Redesigning a minibinder against a Roseobacteraceae HTH cro/C1-type domain-containing protein

Target sequence: MDLLTKEKLARRHDDSVEACAIRLRAARLMTGLSQADAAAEAGASNTALNNAERARNYPQTKVMRWLYRAHRVDFNFLLAGEFSQLPADVQSAIFAILSDMNETPATDQKSN

Starting binder, 72 residues: MSELRELLIRLQRLLEEARKNKDSDDVEFLEEAYEQLERRVERNGDASPTYVFTVKYLIAMAKEELEEDEDE

Structure prediction before any mutation:
């Protein structure tokens, strides 16, 4: 996957709540956990995680800390779309998921 | 004084407070953020608006978490 495609998929330098929601959802999907299970592991509210993935709020610090410690996804990726710092295996998994999400626009997805 | 240096001072104060009241995992996360910001200030590095936003957001959320703990 070339650099320009990665920048587009990660929405690099886009700090909107919509861009953060897309990156947060991709990171959670990489873990294989449901919103409820991810929230439980992070010590966060399921409602707050759901709202963040729906672009209603930015992610809680508890969620970002958990992703960093347990899954090596840092706040620079989640909040700003930077990705060159991510480990290569993490990048590969996240960009595969982001690519799949881009084929199915969020406005057409009704699932959680 | 630059905006980054002001943010560094605010983050330092939050770290001092967190060390008194928070688990080591919470402190380690804030320490990572502080060290990254400190390097940018010391190296006179570039600070994109998105990076400034990320630091401001982290400070705001950490402050809210500390206030919740102190109210108990």

The site combined hydrophobic target residues (Y58, M64, F75, L79, A80) with polar and charged ones (H13, D15, T61, R65, N76). The starting binder met it with helices 2 and 3. All structures and binding effects here were computed rather than measured, so they may be mistaken. Every replacement was in the binder, and each mutant was compared with the best design so far, the current lead.

1. T50A scored far above the starting design and became the current lead. Both residues, on helix 3, lay against target H13, D15 and A80, while binder D26 and S48 gained packing with target R65 and H13, respectively. Trimming the branched threonine probably eased the fit, and alanine also suits a helix better.

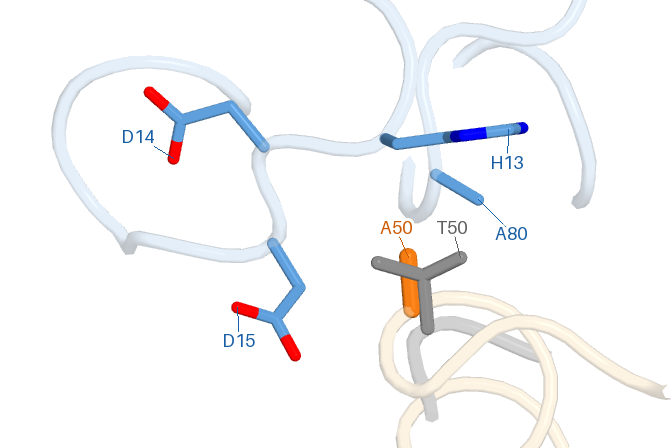
T50A beside target H13, D15 and A80, with the old side chain gray, the new one orange and target residues blue. Dashes in these pictures mark polar contacts in a single prediction; the text goes by what most predictions agree on, which may be fewer bonds.

2. F29V, Q36S, A50E and E65S together came out far behind in the prediction, with no reliable binding position. In the lead, binder F29 had rested against target M64, R65, Y68 and F75, Q36 had met target F75 and N76, and E65 had formed a salt bridge with target R65. Shortening all three may have removed too much, but no single replacement could be blamed.

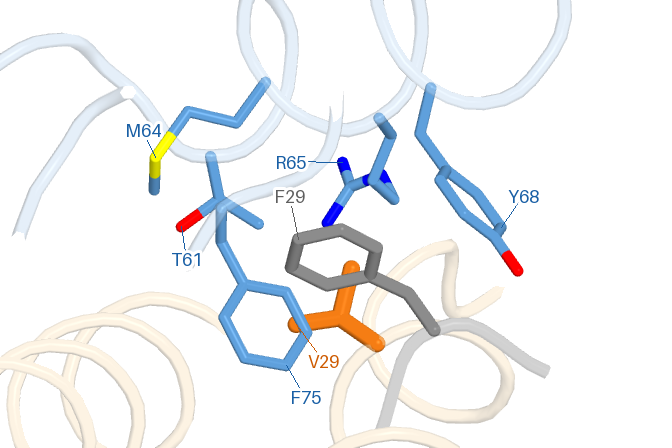
F29V laid onto the earlier pose, near target M64, R65, Y68 and F75.

3. With Y57P and E65Q, the modelled interface improved, and both were carried forward. Proline, in helix 3, gave up the tyrosine's contact with target M64 and hydrogen bond to the target P59 backbone, keeping Y58 and L79 and adding D15. The binder shifted, and its E32 took over salt bridging to target R65 from D26 and the replaced E65. Binder D25 lost its bridge to target R69, while L37 reached target F75. The compact ring may have allowed this new seating, though it was never tried alone.

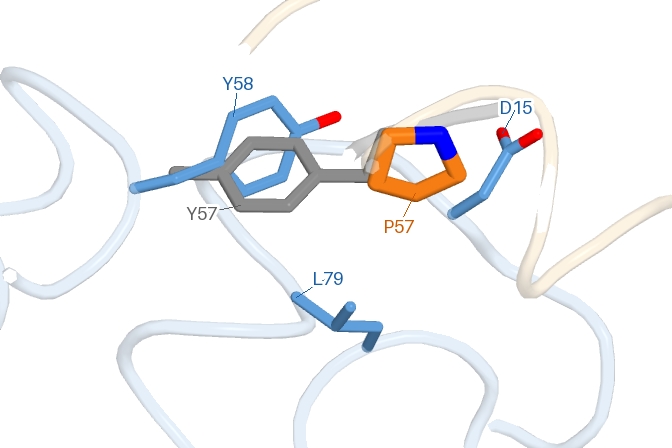
Y57P near target D15, Y58 and L79, with the old binder laid onto the new pose.

4. Q36N, S48D and Y51F scored below the current lead. Asparagine, one carbon shorter than glutamine, lost the contact from helix 2 to target F75. Binder positions 48 and 51 had no lasting target contact before or after, making the lost reach a plausible cause.

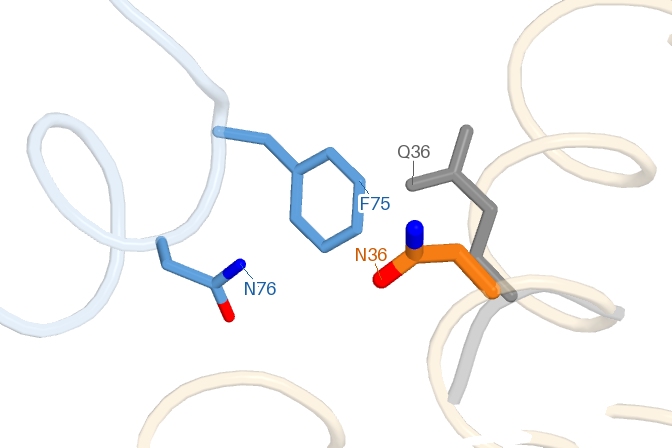
Q36N beside target F75 and N76.

5. Q36N with P57F was computed to be highly unfavorable, and the binder found no dependable pose. Proline had sat against target D15, Y58 and L79, where a phenyl ring may have been too bulky for the shifted arrangement. Q36N could also have contributed.

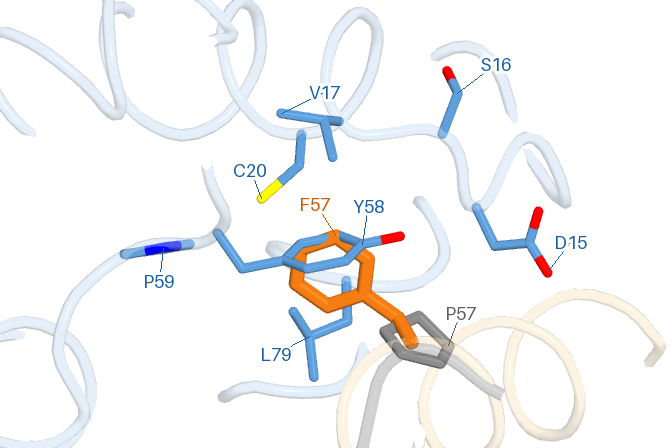
P57F laid onto the earlier pose, near target D15, Y58, P59 and L79.

6. For Q36N and Y51F, the modelled interaction got much weaker. This time asparagine kept the contact with target F75, so lost reach could not be the whole story for mutant 4. The contacts explained neither this drop nor why adding S48D had made it smaller.

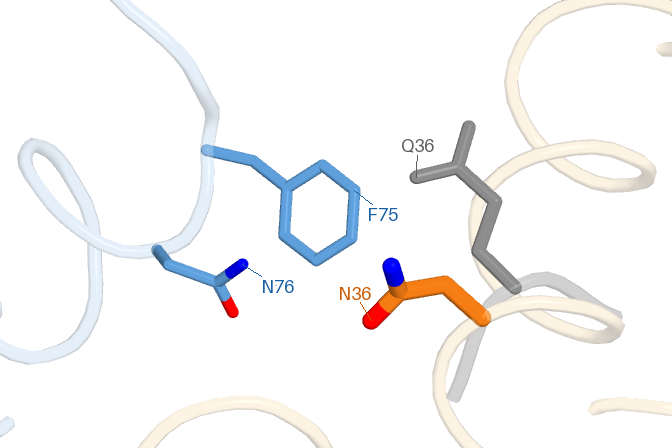
Q36N with target F75 and N76.

7. E28R, A50E and Y51F came out ahead in the prediction and formed the new lead. Binder position 28 only grazed target R65 with either charge, position 50 stayed against target H13, and F51 made a faint contact with target N76. These small changes did not explain the gain. Y51F was evidently tolerable here, which cast more suspicion on Q36N in the earlier mutants.

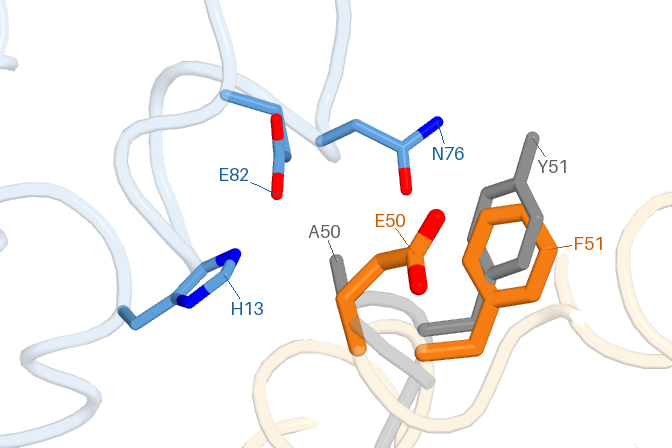
A50E and Y51F near target H13, N76 and E82.

8. The modelled interface deteriorated with R39Y and V55Y. Position 39 stayed clear of the target, while the new Y55 on helix 3 reached target F75. However, binder L30, F53 and A60 lost contact with target T61, D15 and Y58, respectively, and binder R28 moved close to the like-charged target R65. The added bulk may have nudged the helices out of place.

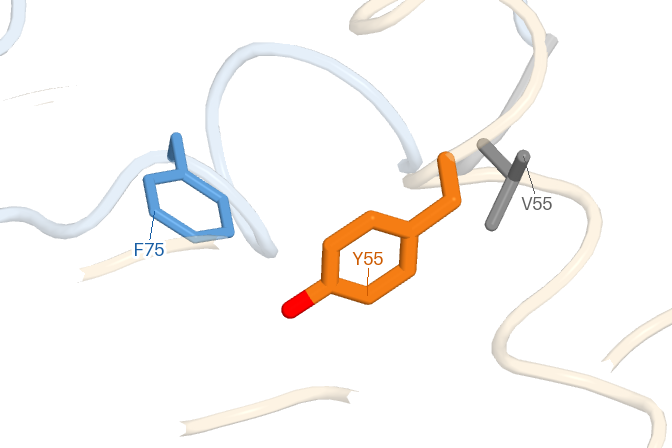
V55Y beside target F75.

9. F29M with L37E scored far below the lead and could not be placed reliably. Both original residues, on helix 2, had touched target F75, and F29 had also covered T61, M64 and R65. Putting a carboxylate against an aromatic face was probably costly, though the methionine's share was unknown.

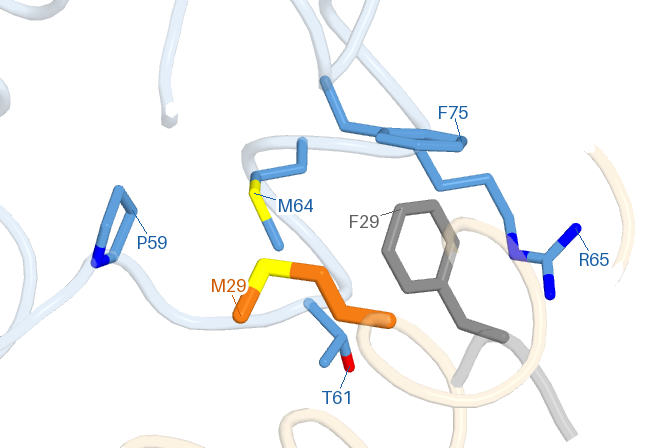
F29M laid onto the earlier pose, near target T61, M64, R65 and F75.

10. D25E, Q36N and R40P were strongly unfavorable in the calculation. The longer E25 gained a salt bridge and a backbone hydrogen bond with target R65. Yet binder N36 only brushed target F75, F29 lost it, and P40 dropped arginine's faint contact with target N76. Proline may also have distorted helix 2.

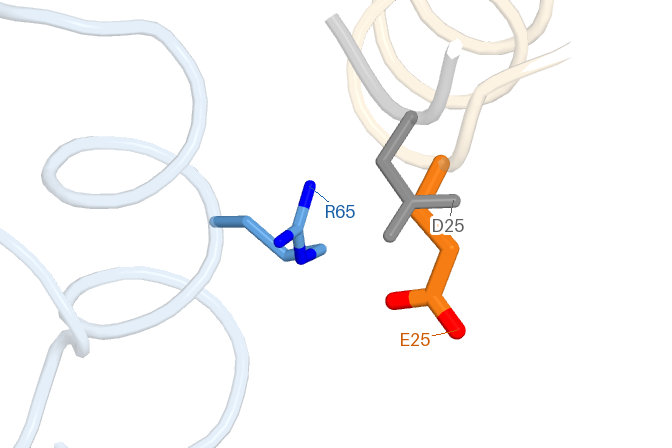
D25E beside target R65.

11. D26T and F29N fell far behind in the prediction, leaving the pose uncertain. Binder D26 had hydrogen bonded to target T61. Shifting that polar group while placing an amide near hydrophobic target M64 and F75 may have unsettled this end of helix 2.

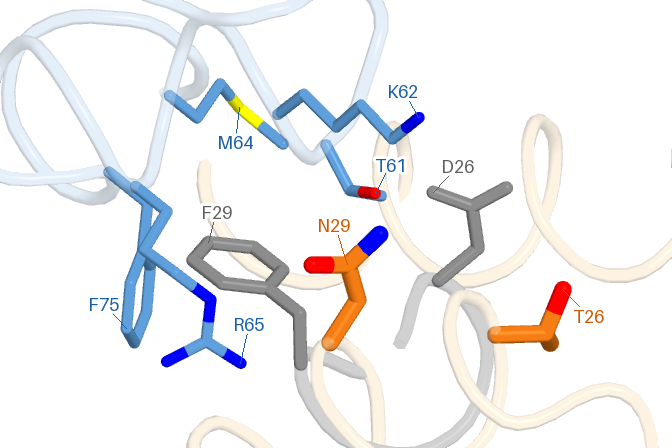
F29N and D26T laid onto the earlier pose, near target T61, K62, M64, R65 and F75.

12. F53L and E64A made the modelled interaction much weaker. Leucine still met target H13 and D15, and alanine lost only a marginal contact with target N57. Elsewhere, binder F29 left target F75 and binder M61 left target Y58, despite a new salt bridge from binder D26 to target R65. The flat ring at 53 may have helped seat helix 3, although the pair was not separated.

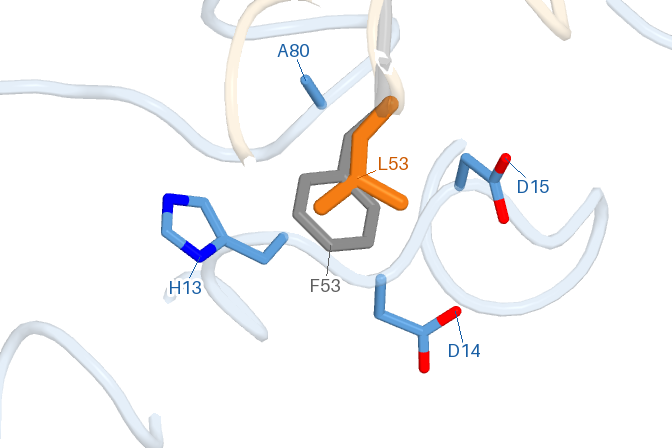
F53L near target H13, D15 and A80.

13. N44Y alone scored below the current lead. Neither side chain on helix 2 held a target contact, so the interface offered no explanation.

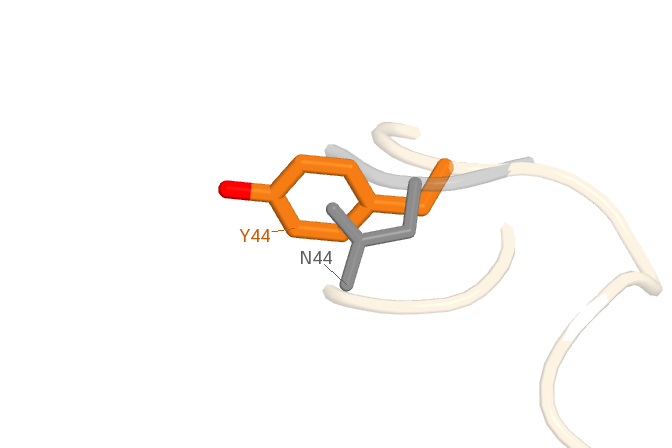
N44Y, with no target residue close enough to be drawn.

14. Reverting with E50A was computed to be unfavorable. Both residues touched target H13, but this single change showed that glutamate was preferred in this lead. Its carboxylate may have complemented the histidine, though no salt bridge was seen. Since glutamate is larger than threonine, size alone could not account for the preferences here.

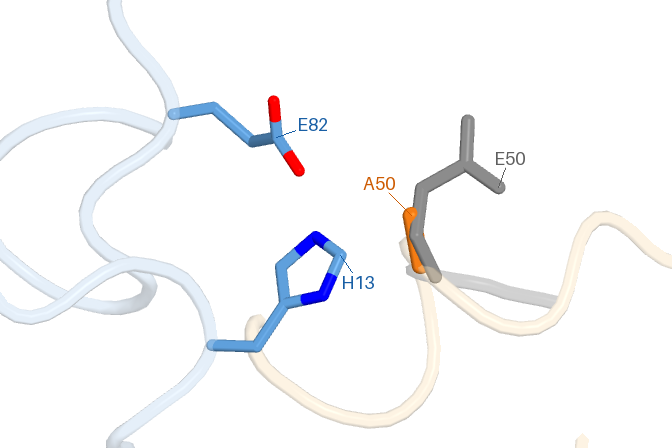
E50A near target H13 and E82.

15. With F29G, L37I, N44Y and F51M, the modelled interface improved, and all four entered the lead. Glycine gave up the ring's packing with target T61, M64, R65 and F75, leaving a faint touch on T61. Binder I37 kept target F75, M51 grazed target N76, and Y44 stayed clear. Binder D26 and E50 also lost their contacts with target T61 and H13. The contacts did not explain the gain, but they showed that F29 was dispensable in this combination.

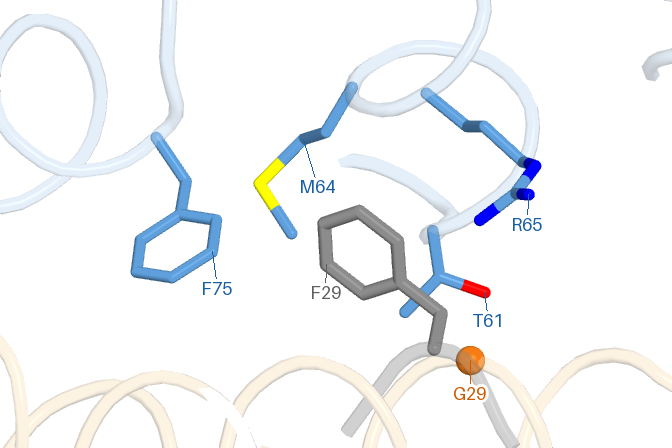
F29G near target T61, M64, R65 and F75.

16. G29F, R39Y and D71N scored about level with the lead, which was retained. The ring recovered its former contacts, and binder D25 and D26 gained polar bonds to the target, while positions 39 and 71 made no steady contact. In exchange, binder I37 lost target F75, F53 lost target A80, and T54 lost its hydrogen bond to target N76. The gains and losses may have cancelled.

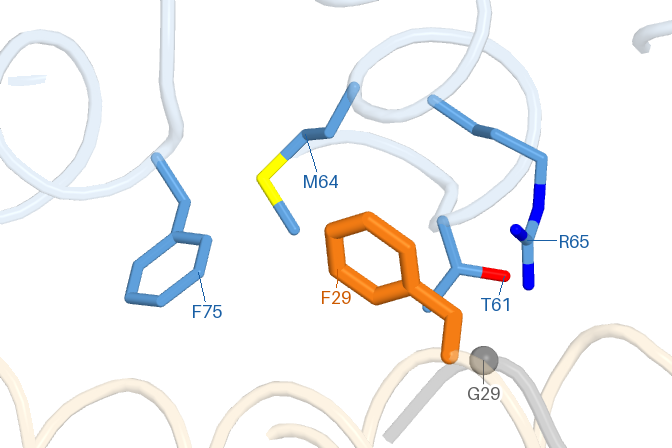
G29F near target T61, M64, R65 and F75.

The best design overall was mutant 15, which scored far above the start and had a confidently predicted interface: MSELRELLIRLQRLLEEARKNKDSDDVRGLEEAYEQIERRVERYGDASPEMVFTVKPLIAMAKEQLEEDEDE

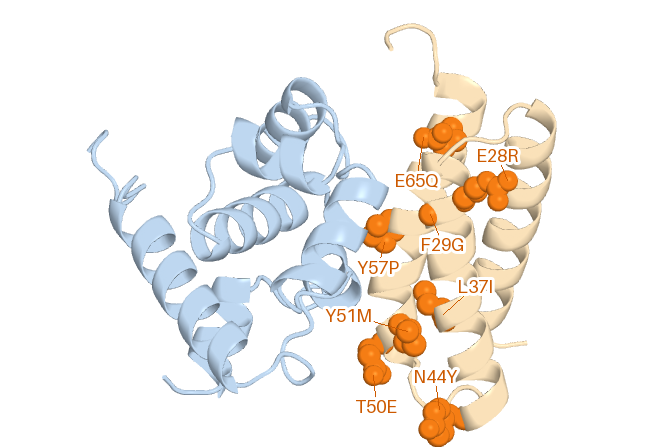
The final complex, with the target pale blue, the binder pale orange and side chains that differ from the start as orange spheres.

The predictions favored a closely fitted, mostly nonpolar face. Binder A33, Q36, I37 and T54 covered target F75, with T54 also hydrogen bonding to target N76. Binder P57, L58, A60 and M61 spread over target Y58, M64 and L79, and aromatic F53 met target H13 and A80. At the edge, binder L30 touched target T61 and acidic E32 paired with target R65.

The best-supported single preferences were at position 50: alanine over threonine and, in a later lead, glutamate over alanine. Combined replacements more tentatively favored compact proline at 57, glutamine at 36, a branched hydrophobic residue at 37 and phenylalanine at 53, while 29 could be glycine or phenylalanine. They argued against asparagine at 36, charge at 37, proline at 40 and aromatic bulk at 55 or 57. Extra salt bridges to target R65 did not rescue the predicted binding of mutants that lost packing around target F75.